The target is a bacterial VapC family toxin of a type II toxin-antitoxin system.

Target sequence: MSNELLVDTNILVYAIDEDSQFYATSRSVLQKKDKTLFTTSKNITEFLTVMTRSSGYGLSTETALNLLQKLIQQLEIIYPTPDSLATFLELVASYQPSGLKLHDFEIISIALANGICDIATFNQKDFQTITEITLFEL

Starting nanobody, numbered sequentially along the chain: QVQLVESGGGLVQPGGRLRLSCAASGFSGDIIARQWYRQSPGTERELVAAIYRIGGLTDYGDSVKGRFTISRDNAKTTVYLEMNSLKPEDTATYYCSAGVIYEEYWGRGTQVTVSS

Backbone model:
């Protein structure tokens, strides 16, 4: 349980960007040998979106998929389930997020439904008030 | 708070040159793309130039290739658009944008008018 870590999209993105001020930290998270690393299928979609978006990295789909394949070799991928949807709706009722913040709660719900409550993310502000999770120290 | 501020627009004769600047402030994450767009009345906004974090890759709209150059300063907080051999067709409001992981931000725009 405490050795299971969900890796958020921003960690994945910065881990392929050697020029990022967050590169070294992101690589360090992905190289943790004492952790079993997870990400969600939703994080995969977000990663590919940032890689290919014209206001993002502007990469071809082929290049983006190649980068993704290198990253997911170190990760276990978890998926939405009926249980995660129930968790999601309960969290939404409790915290009342709006707009794009709902995507964060979807990711958290998938993690919690798989028994994972330790989250690695640079998005500390949006996650810090959620009592069901623990923010991994970056 | 996040701000993008364009400057350097104005009136110039055909064949002239201008340099636009876009200063970024208030961003907590990395800016992964900086772009210039333009829009004339009655048209869709069109890409003029883009510069990306990875490798400093650049992209240009077909109508400006060879005449315009996008660049950024060493601190990467300001991007520039060098516009040479200006034509009346380049008359437009020029907007800068900045892409981050989850969002895209826009400046208010600066007017460029190319007229004799």
């Amino acid at each position: 349980m405490s050795n299971e870590l969900l890796v958020d999209t921003n960690i994945l993105v910065y881990a392929i960007d050697e020029d990022s001020q967050f590169y070294a930290t992101s690589r360090s998270v992905l190289q943790k040998k004492d952790k079993t690393l997870f990400t969600t299928s939703k994080n995969i979609t977000e990663f590919l979106t940032v890689m290919t978006r014209s206001s993002g990295y502007g990469l071809s789909t082929e290049t983006a998929l190649n980068l993704l394949q290198k990253l997911i070799q170190q990760l276990e991928i978890i998926y939405p389930t009926p249980d995660s949807l129930a968790t999601f709706l309960e969290l939404v009722a409790s915290y009342q997020p709006s707009g794009l913040k709902l995507h964060d709660f979807e990711i958290i719900s998938i993690a919690l439904a798989n028994g994972i409550c330790d989250i690695a993310t640079f998005n500390q502000k949006d996650f810090q008030t959620i009592t069901e999770i623990t923010l991994f120290e970056l | 708070q996040v701000q993008l501020v364009e400057s350097g627009g104005g009136l110039v004769q055909p064949g002239g040159r201008l340099r636009l600047s876009c200063a970024a402030s208030g961003f907590s994450g990395d800016i992964i793309a900086r772009q210039w767009y333009r829009q004339s009345p009655g048209t869709e906004r069109e890409l003029v130039a883009a510069i990306y974090r990875i490798g400093g890759l650049t992209d240009y709209g077909d109508s400006v290739k060879g005449r315009f150059t996008i660049s950024r300063d060493n601190a990467k907080t300001t991007v520039y658009l060098e516009m040479n051999s200006l034509k009346p067709e380049d008359t437009a409001t020029y907007y800068c944008s900045a892409g981050v992981i989850y969002e895209e931000y826009w400046g208010r725009g600066t007017q460029v008018t190319v007229s004799s």

All structures and binding effects described here are computational predictions, and none was measured experimentally.

## Step 1: position 104

With tyrosine in place of the binder's Glu104, in CDR3, the modelled interface deteriorates sharply. The glutamate lies against target Ser55 and hydrogen-bonds to it, whereas the variant cannot be placed reliably on the target. A bulky ring may suit this small polar partner poorly. The starting design remains the incumbent.

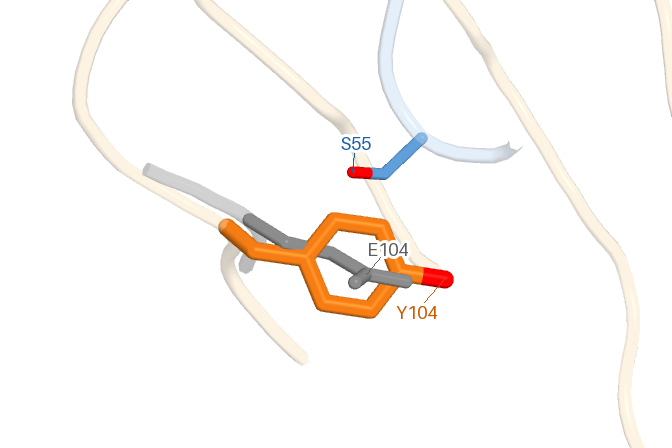
Tyrosine in place of Glu104 beside target Ser55, with the old side chain gray, the new one orange and target residues blue. Each close-up shows one of several predicted models, with close polar atoms joined by dashes; a bond that most other predictions lack is treated as absent in the text.

## Step 2: position 101

Leucine in place of Ile101, in CDR3, is disfavored by the calculation and is not kept. The isoleucine rests against target Asn10, Val13 and Tyr14, while its backbone hydrogen-bonds to target Arg53. No dependable binding geometry emerges with leucine. Because the two side chains are isomers, shape probably matters here as well as hydrophobicity.

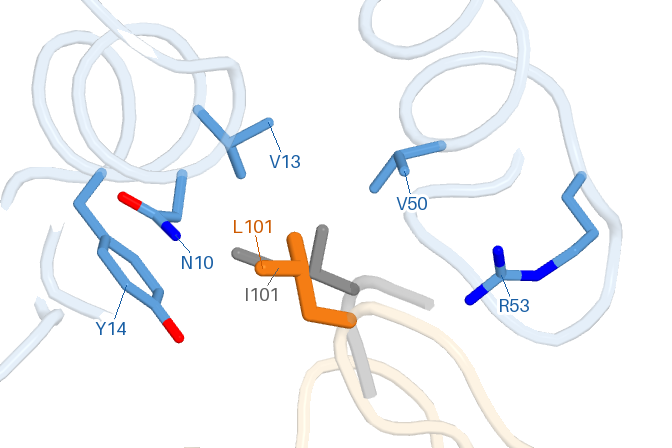
Leucine in place of Ile101, with target Asn10, Val13, Tyr14, Val50 and Arg53.

## Step 3: position 30

Glutamine in place of Asp30, in CDR1, leaves the modelled interface about as favorable as before. Both residues touch target Tyr14, Ser20 and Phe22 and hydrogen-bond to Ser20. Glutamine gives up the hydrogen bonds to target Gln21 but bonds to Tyr14 through its own backbone. A negative charge thus seems dispensable, although the incumbent keeps Asp30.

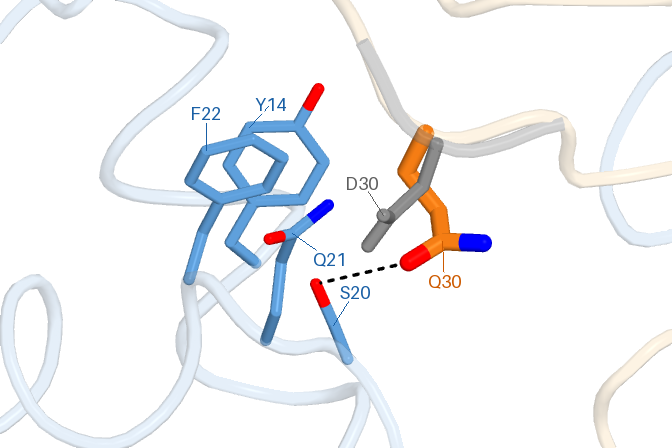
Glutamine in place of Asp30, with target Tyr14, Ser20, Gln21 and Phe22.

## Step 4: position 33

The calculation strongly disfavors histidine in place of Ala33, in CDR1. The alanine methyl group sits against target Ser55, and with histidine the arrangement of the complex becomes uncertain. There is probably too little room for a ring beside this target loop, and Ala33 stays.

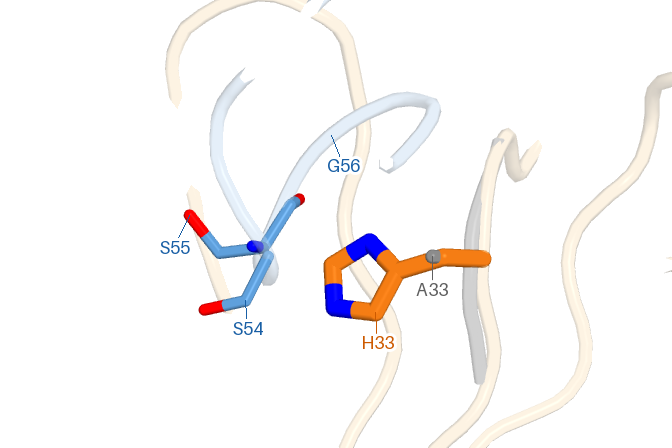
Histidine in place of Ala33, with target Ser54, Ser55 and Gly56.

## Step 5: positions 28 and 101

Threonine in place of Ser28, together with leucine in place of Ile101, makes the modelled interface deteriorate. Ser28, in CDR1, only grazes target Phe22, while Ile101 occupies the patch around target Val13. The variant has no reliable placement. Leucine was already disfavored alone, so threonine evidently fails to rescue it, and both edits are dropped.

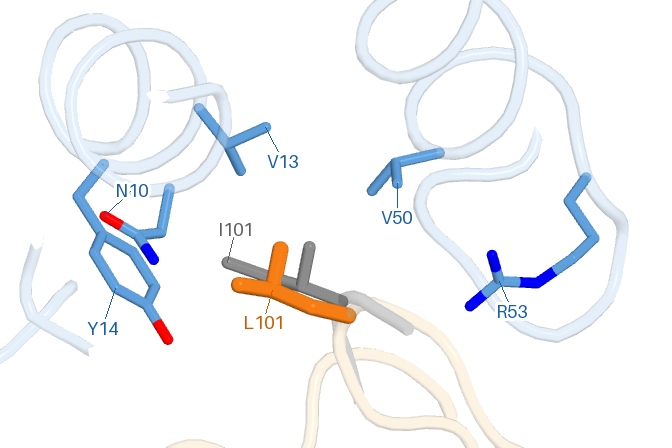
Leucine in place of Ile101, with target Asn10, Val13, Tyr14, Val50 and Arg53.

## Step 6: position 52

With glutamate in place of Tyr52, in CDR2, the calculation shows no clear preference. The tyrosine hydrogen-bonds to the backbone of target Ser54 and lies along target Gly56, Tyr57 and Gly58. Glutamate merely brushes the last two. The contacts do not explain why this loss costs so little, but the ring appears replaceable. The incumbent is unchanged.

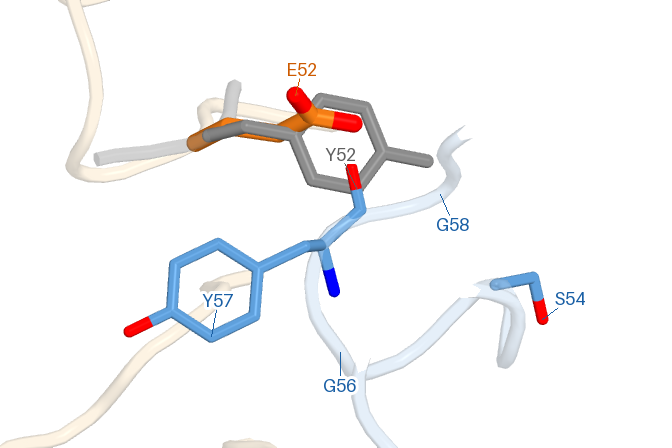
Glutamate in place of Tyr52, with target Ser54, Gly56, Tyr57 and Gly58.

## Step 7: positions 32 and 104

Methionine in place of Ile32 and serine in place of Glu104 are jointly disfavored. In the incumbent, Ile32 of CDR1 leans on target Gly56 and Tyr57, and Glu104 engages Ser55 of the same loop. The variant yields no trustworthy complex. Flexible methionine may fit less snugly, or serine may fall short of its partner, but the effects cannot be separated. Neither edit is retained.

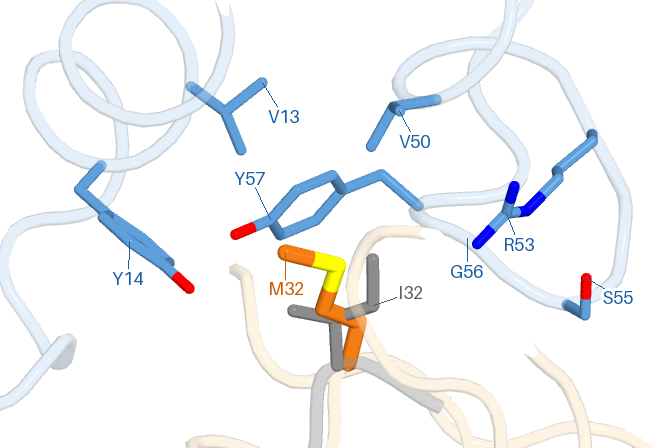
Methionine in place of Ile32, with target residues including Tyr14, Val50, Gly56 and Tyr57.

## Step 8: positions 53 and 101

The modelled interface deteriorates markedly with lysine in place of the binder's Arg53 and tyrosine in place of Ile101. That arginine, in CDR2, forms a salt bridge with target Asp17, touches target Asp19 and hydrogen-bonds to its backbone. The variant's position on the target is unresolved. Lysine preserves the charge, so crowding by tyrosine near target Val13 is a plausible, though untested, cause. The incumbent stands.

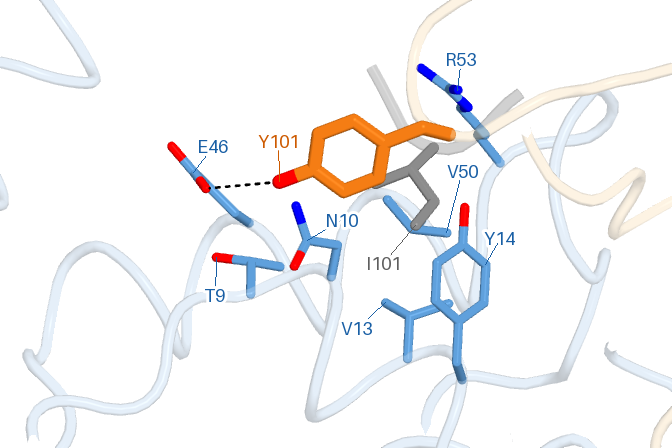
Tyrosine in place of Ile101, with target residues including Asn10, Val13, Tyr14 and Arg53.

## Step 9: positions 53 and 54

With serine in place of the binder's Arg53 and leucine in place of Ile54, the modelled interface improves greatly. Serine replaces the salt bridge with a hydrogen bond to target Asp17 and gives up the contacts with target Asp19. Leucine rests on target Tyr57, as isoleucine did. These contacts do not account for the gain, although a smaller residue may let CDR2 settle more comfortably. Neither edit can be credited alone, and both enter the new incumbent.

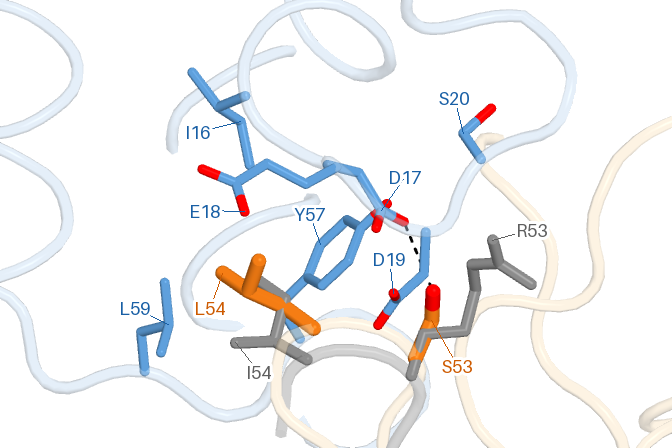
Serine in place of Arg53 and leucine in place of Ile54, with target residues including Asp17, Asp19 and Tyr57.

## Step 10: positions 32 and 52

Arginine in place of Ile32, combined with asparagine in place of Tyr52, is heavily disfavored by the calculation. Both original side chains lie against target Gly56 and Tyr57, and without them no convincing complex is predicted. Since position 52 tolerated glutamate, burying a charge at position 32 may be the greater problem, but neither edit is tested alone. Both are discarded.

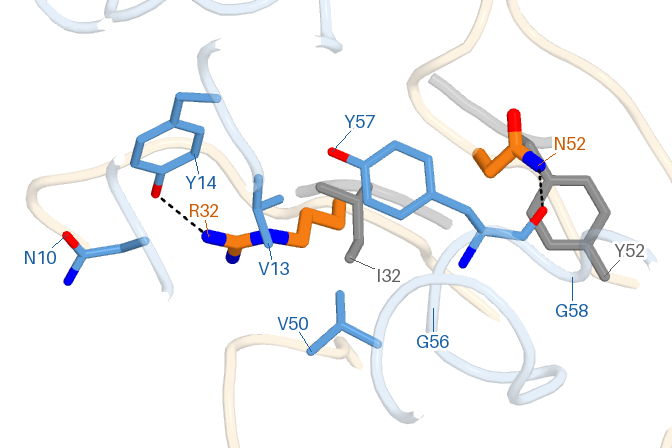
Arginine in place of Ile32 and asparagine in place of Tyr52, with target residues including Tyr14, Gly56, Tyr57 and Gly58.

## Step 11: positions 30 and 101

Given glutamate in place of Asp30 and valine in place of Ile101, the modelled interface deteriorates. Glutamate keeps most of the aspartate's contacts but loses hydrogen bonds to target Tyr14 and the side chain of target Gln21. Valine retains the isoleucine's partners, perhaps filling the space less fully. Elsewhere in CDR3, Tyr102 gains contact with target Thr9 and a hydrogen bond to target Asn10, and Glu103 meets target Leu100. These additions evidently do not compensate, and the pair is set aside.

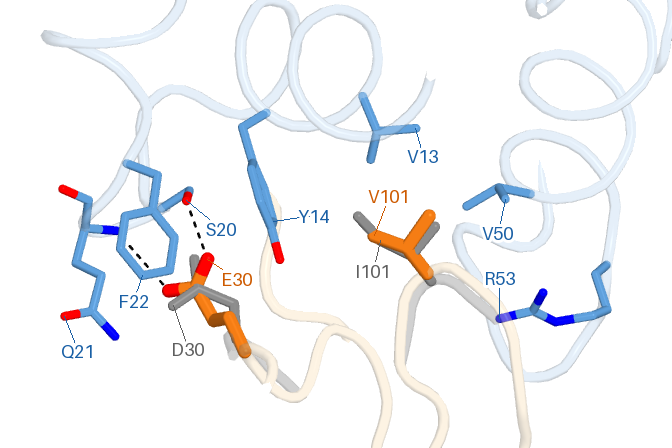
Glutamate in place of Asp30 and valine in place of Ile101, with target residues including Val13, Tyr14, Ser20, Gln21 and Phe22.

## Step 12: position 52

Arginine in place of Tyr52 is favored by the calculation. It preserves the hydrogen bond to the backbone of target Ser54 and the contact with target Tyr57, and adds a hydrogen bond to the backbone of target Gly56. A long side chain ending in hydrogen-bond donors probably suits the exposed carbonyls of this glycine-rich loop. Arg52 joins the incumbent.

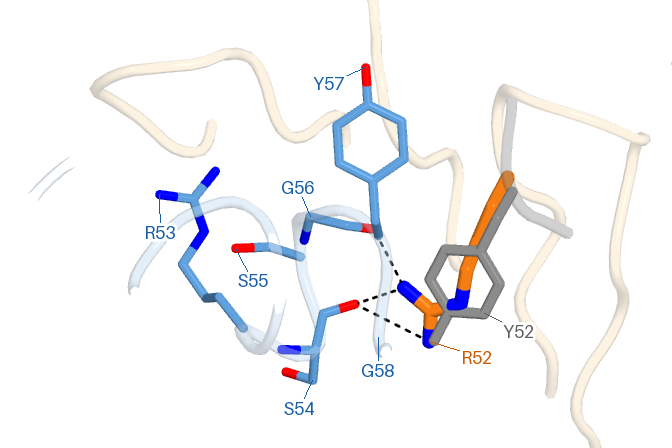
Arginine in place of Tyr52, with the target loop from Arg53 to Gly58.

## Step 13: position 53

Tyrosine in place of the binder's Ser53 brings a large deterioration in the modelled interface. The hydrogen bond to target Asp17 disappears, and the ring only skims target Asp19. The binder's Arg52 also loses its bond to target Gly56, suggesting that the bulky ring displaces CDR2. Ser53 is kept.

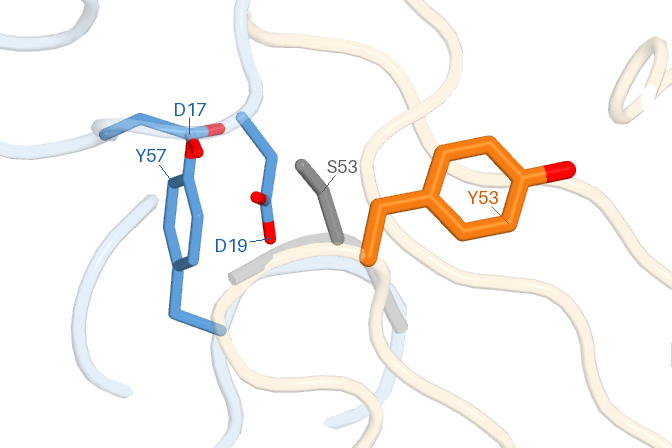
Tyrosine in place of Ser53, with target Asp17, Asp19 and Tyr57.

## Step 14: position 54

The modelled interface holds roughly steady with asparagine in place of Leu54. Both residues touch target Asp17 and Tyr57. The asparagine's backbone also hydrogen-bonds to target Asp17 and Asp19, and the binder's Gln35 gains a bond to target Ser54. These polar gains may merely offset reduced hydrophobic burial. The incumbent retains Leu54.

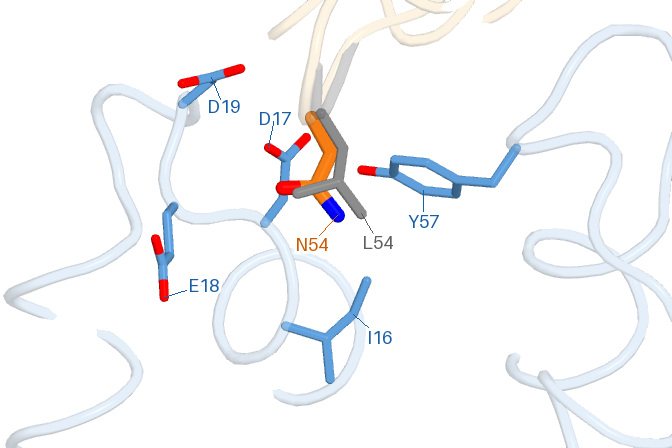
Asparagine in place of Leu54, with target Ile16, Asp17, Glu18, Asp19 and Tyr57.

## Step 15: position 57

With arginine in place of the binder's Leu57, in CDR2, the modelled interface improves. Leucine makes no lasting contact, whereas arginine reaches the backbone of target Tyr57 and hydrogen-bonds to it, probably through the carbonyl. Other binder residues gain too: Gln35 bonds to target Ser54, Arg52 touches target Gly58, and the Leu54 backbone bonds to target Asp17. The edit is carried forward.

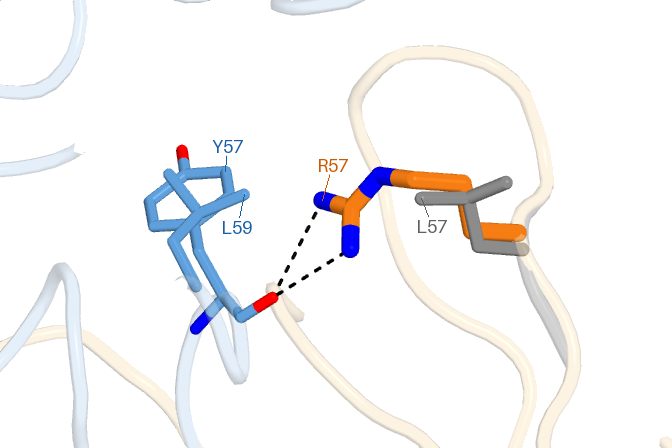
Arginine in place of Leu57, with target Tyr57 and Leu59.

## The resulting design

The best design carries Arg52, Ser53, Leu54 and Arg57, all in CDR2. Its interface is confidently modelled, and the calculation strongly favors it over the starting nanobody.

Final sequence: QVQLVESGGGLVQPGGRLRLSCAASGFSGDIIARQWYRQSPGTERELVAAIRSLGGRTDYGDSVKGRFTISRDNAKTTVYLEMNSLKPEDTATYYCSAGVIYEEYWGRGTQVTVSS

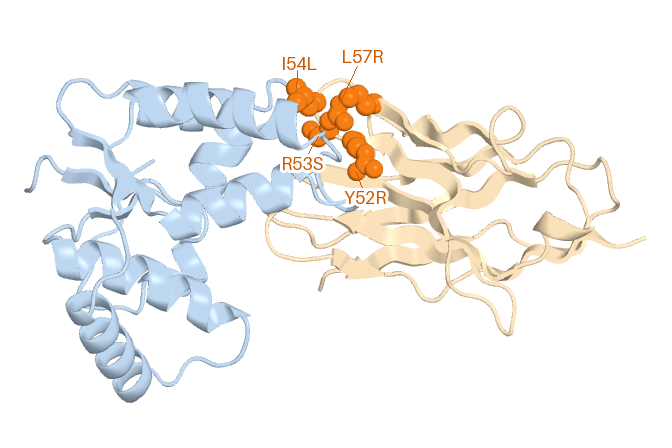
The final complex, with the target pale blue, the binder pale orange and side chains that differ from the start as orange spheres.

## What the predictions favor

Along the target loop from Ser54 to Gly58, the predictions favor long hydrogen-bond donors that reach the backbone, namely arginines at binder positions 52 and 57. The binder's Ile32, small Ala33, Gln35 and Glu104 complete the contact with this loop.

Beside target Asp17, the favored combination is a small polar serine at binder position 53 with leucine at 54, where asparagine does about as well. A salt bridge is not required there.

The target patch of Asn10, Val13 and Tyr14 is best served, among the variants tried, by isoleucine at binder position 101, with the CDR3 backbone bonding to target Arg53. Binder position 30 takes aspartate or glutamine against target Ser20 and Phe22.

The calculation argues against rings at binder positions 33, 53 and 104, and against leucine at 101. Replacing Ile32 also looks risky, although that evidence comes only from paired edits.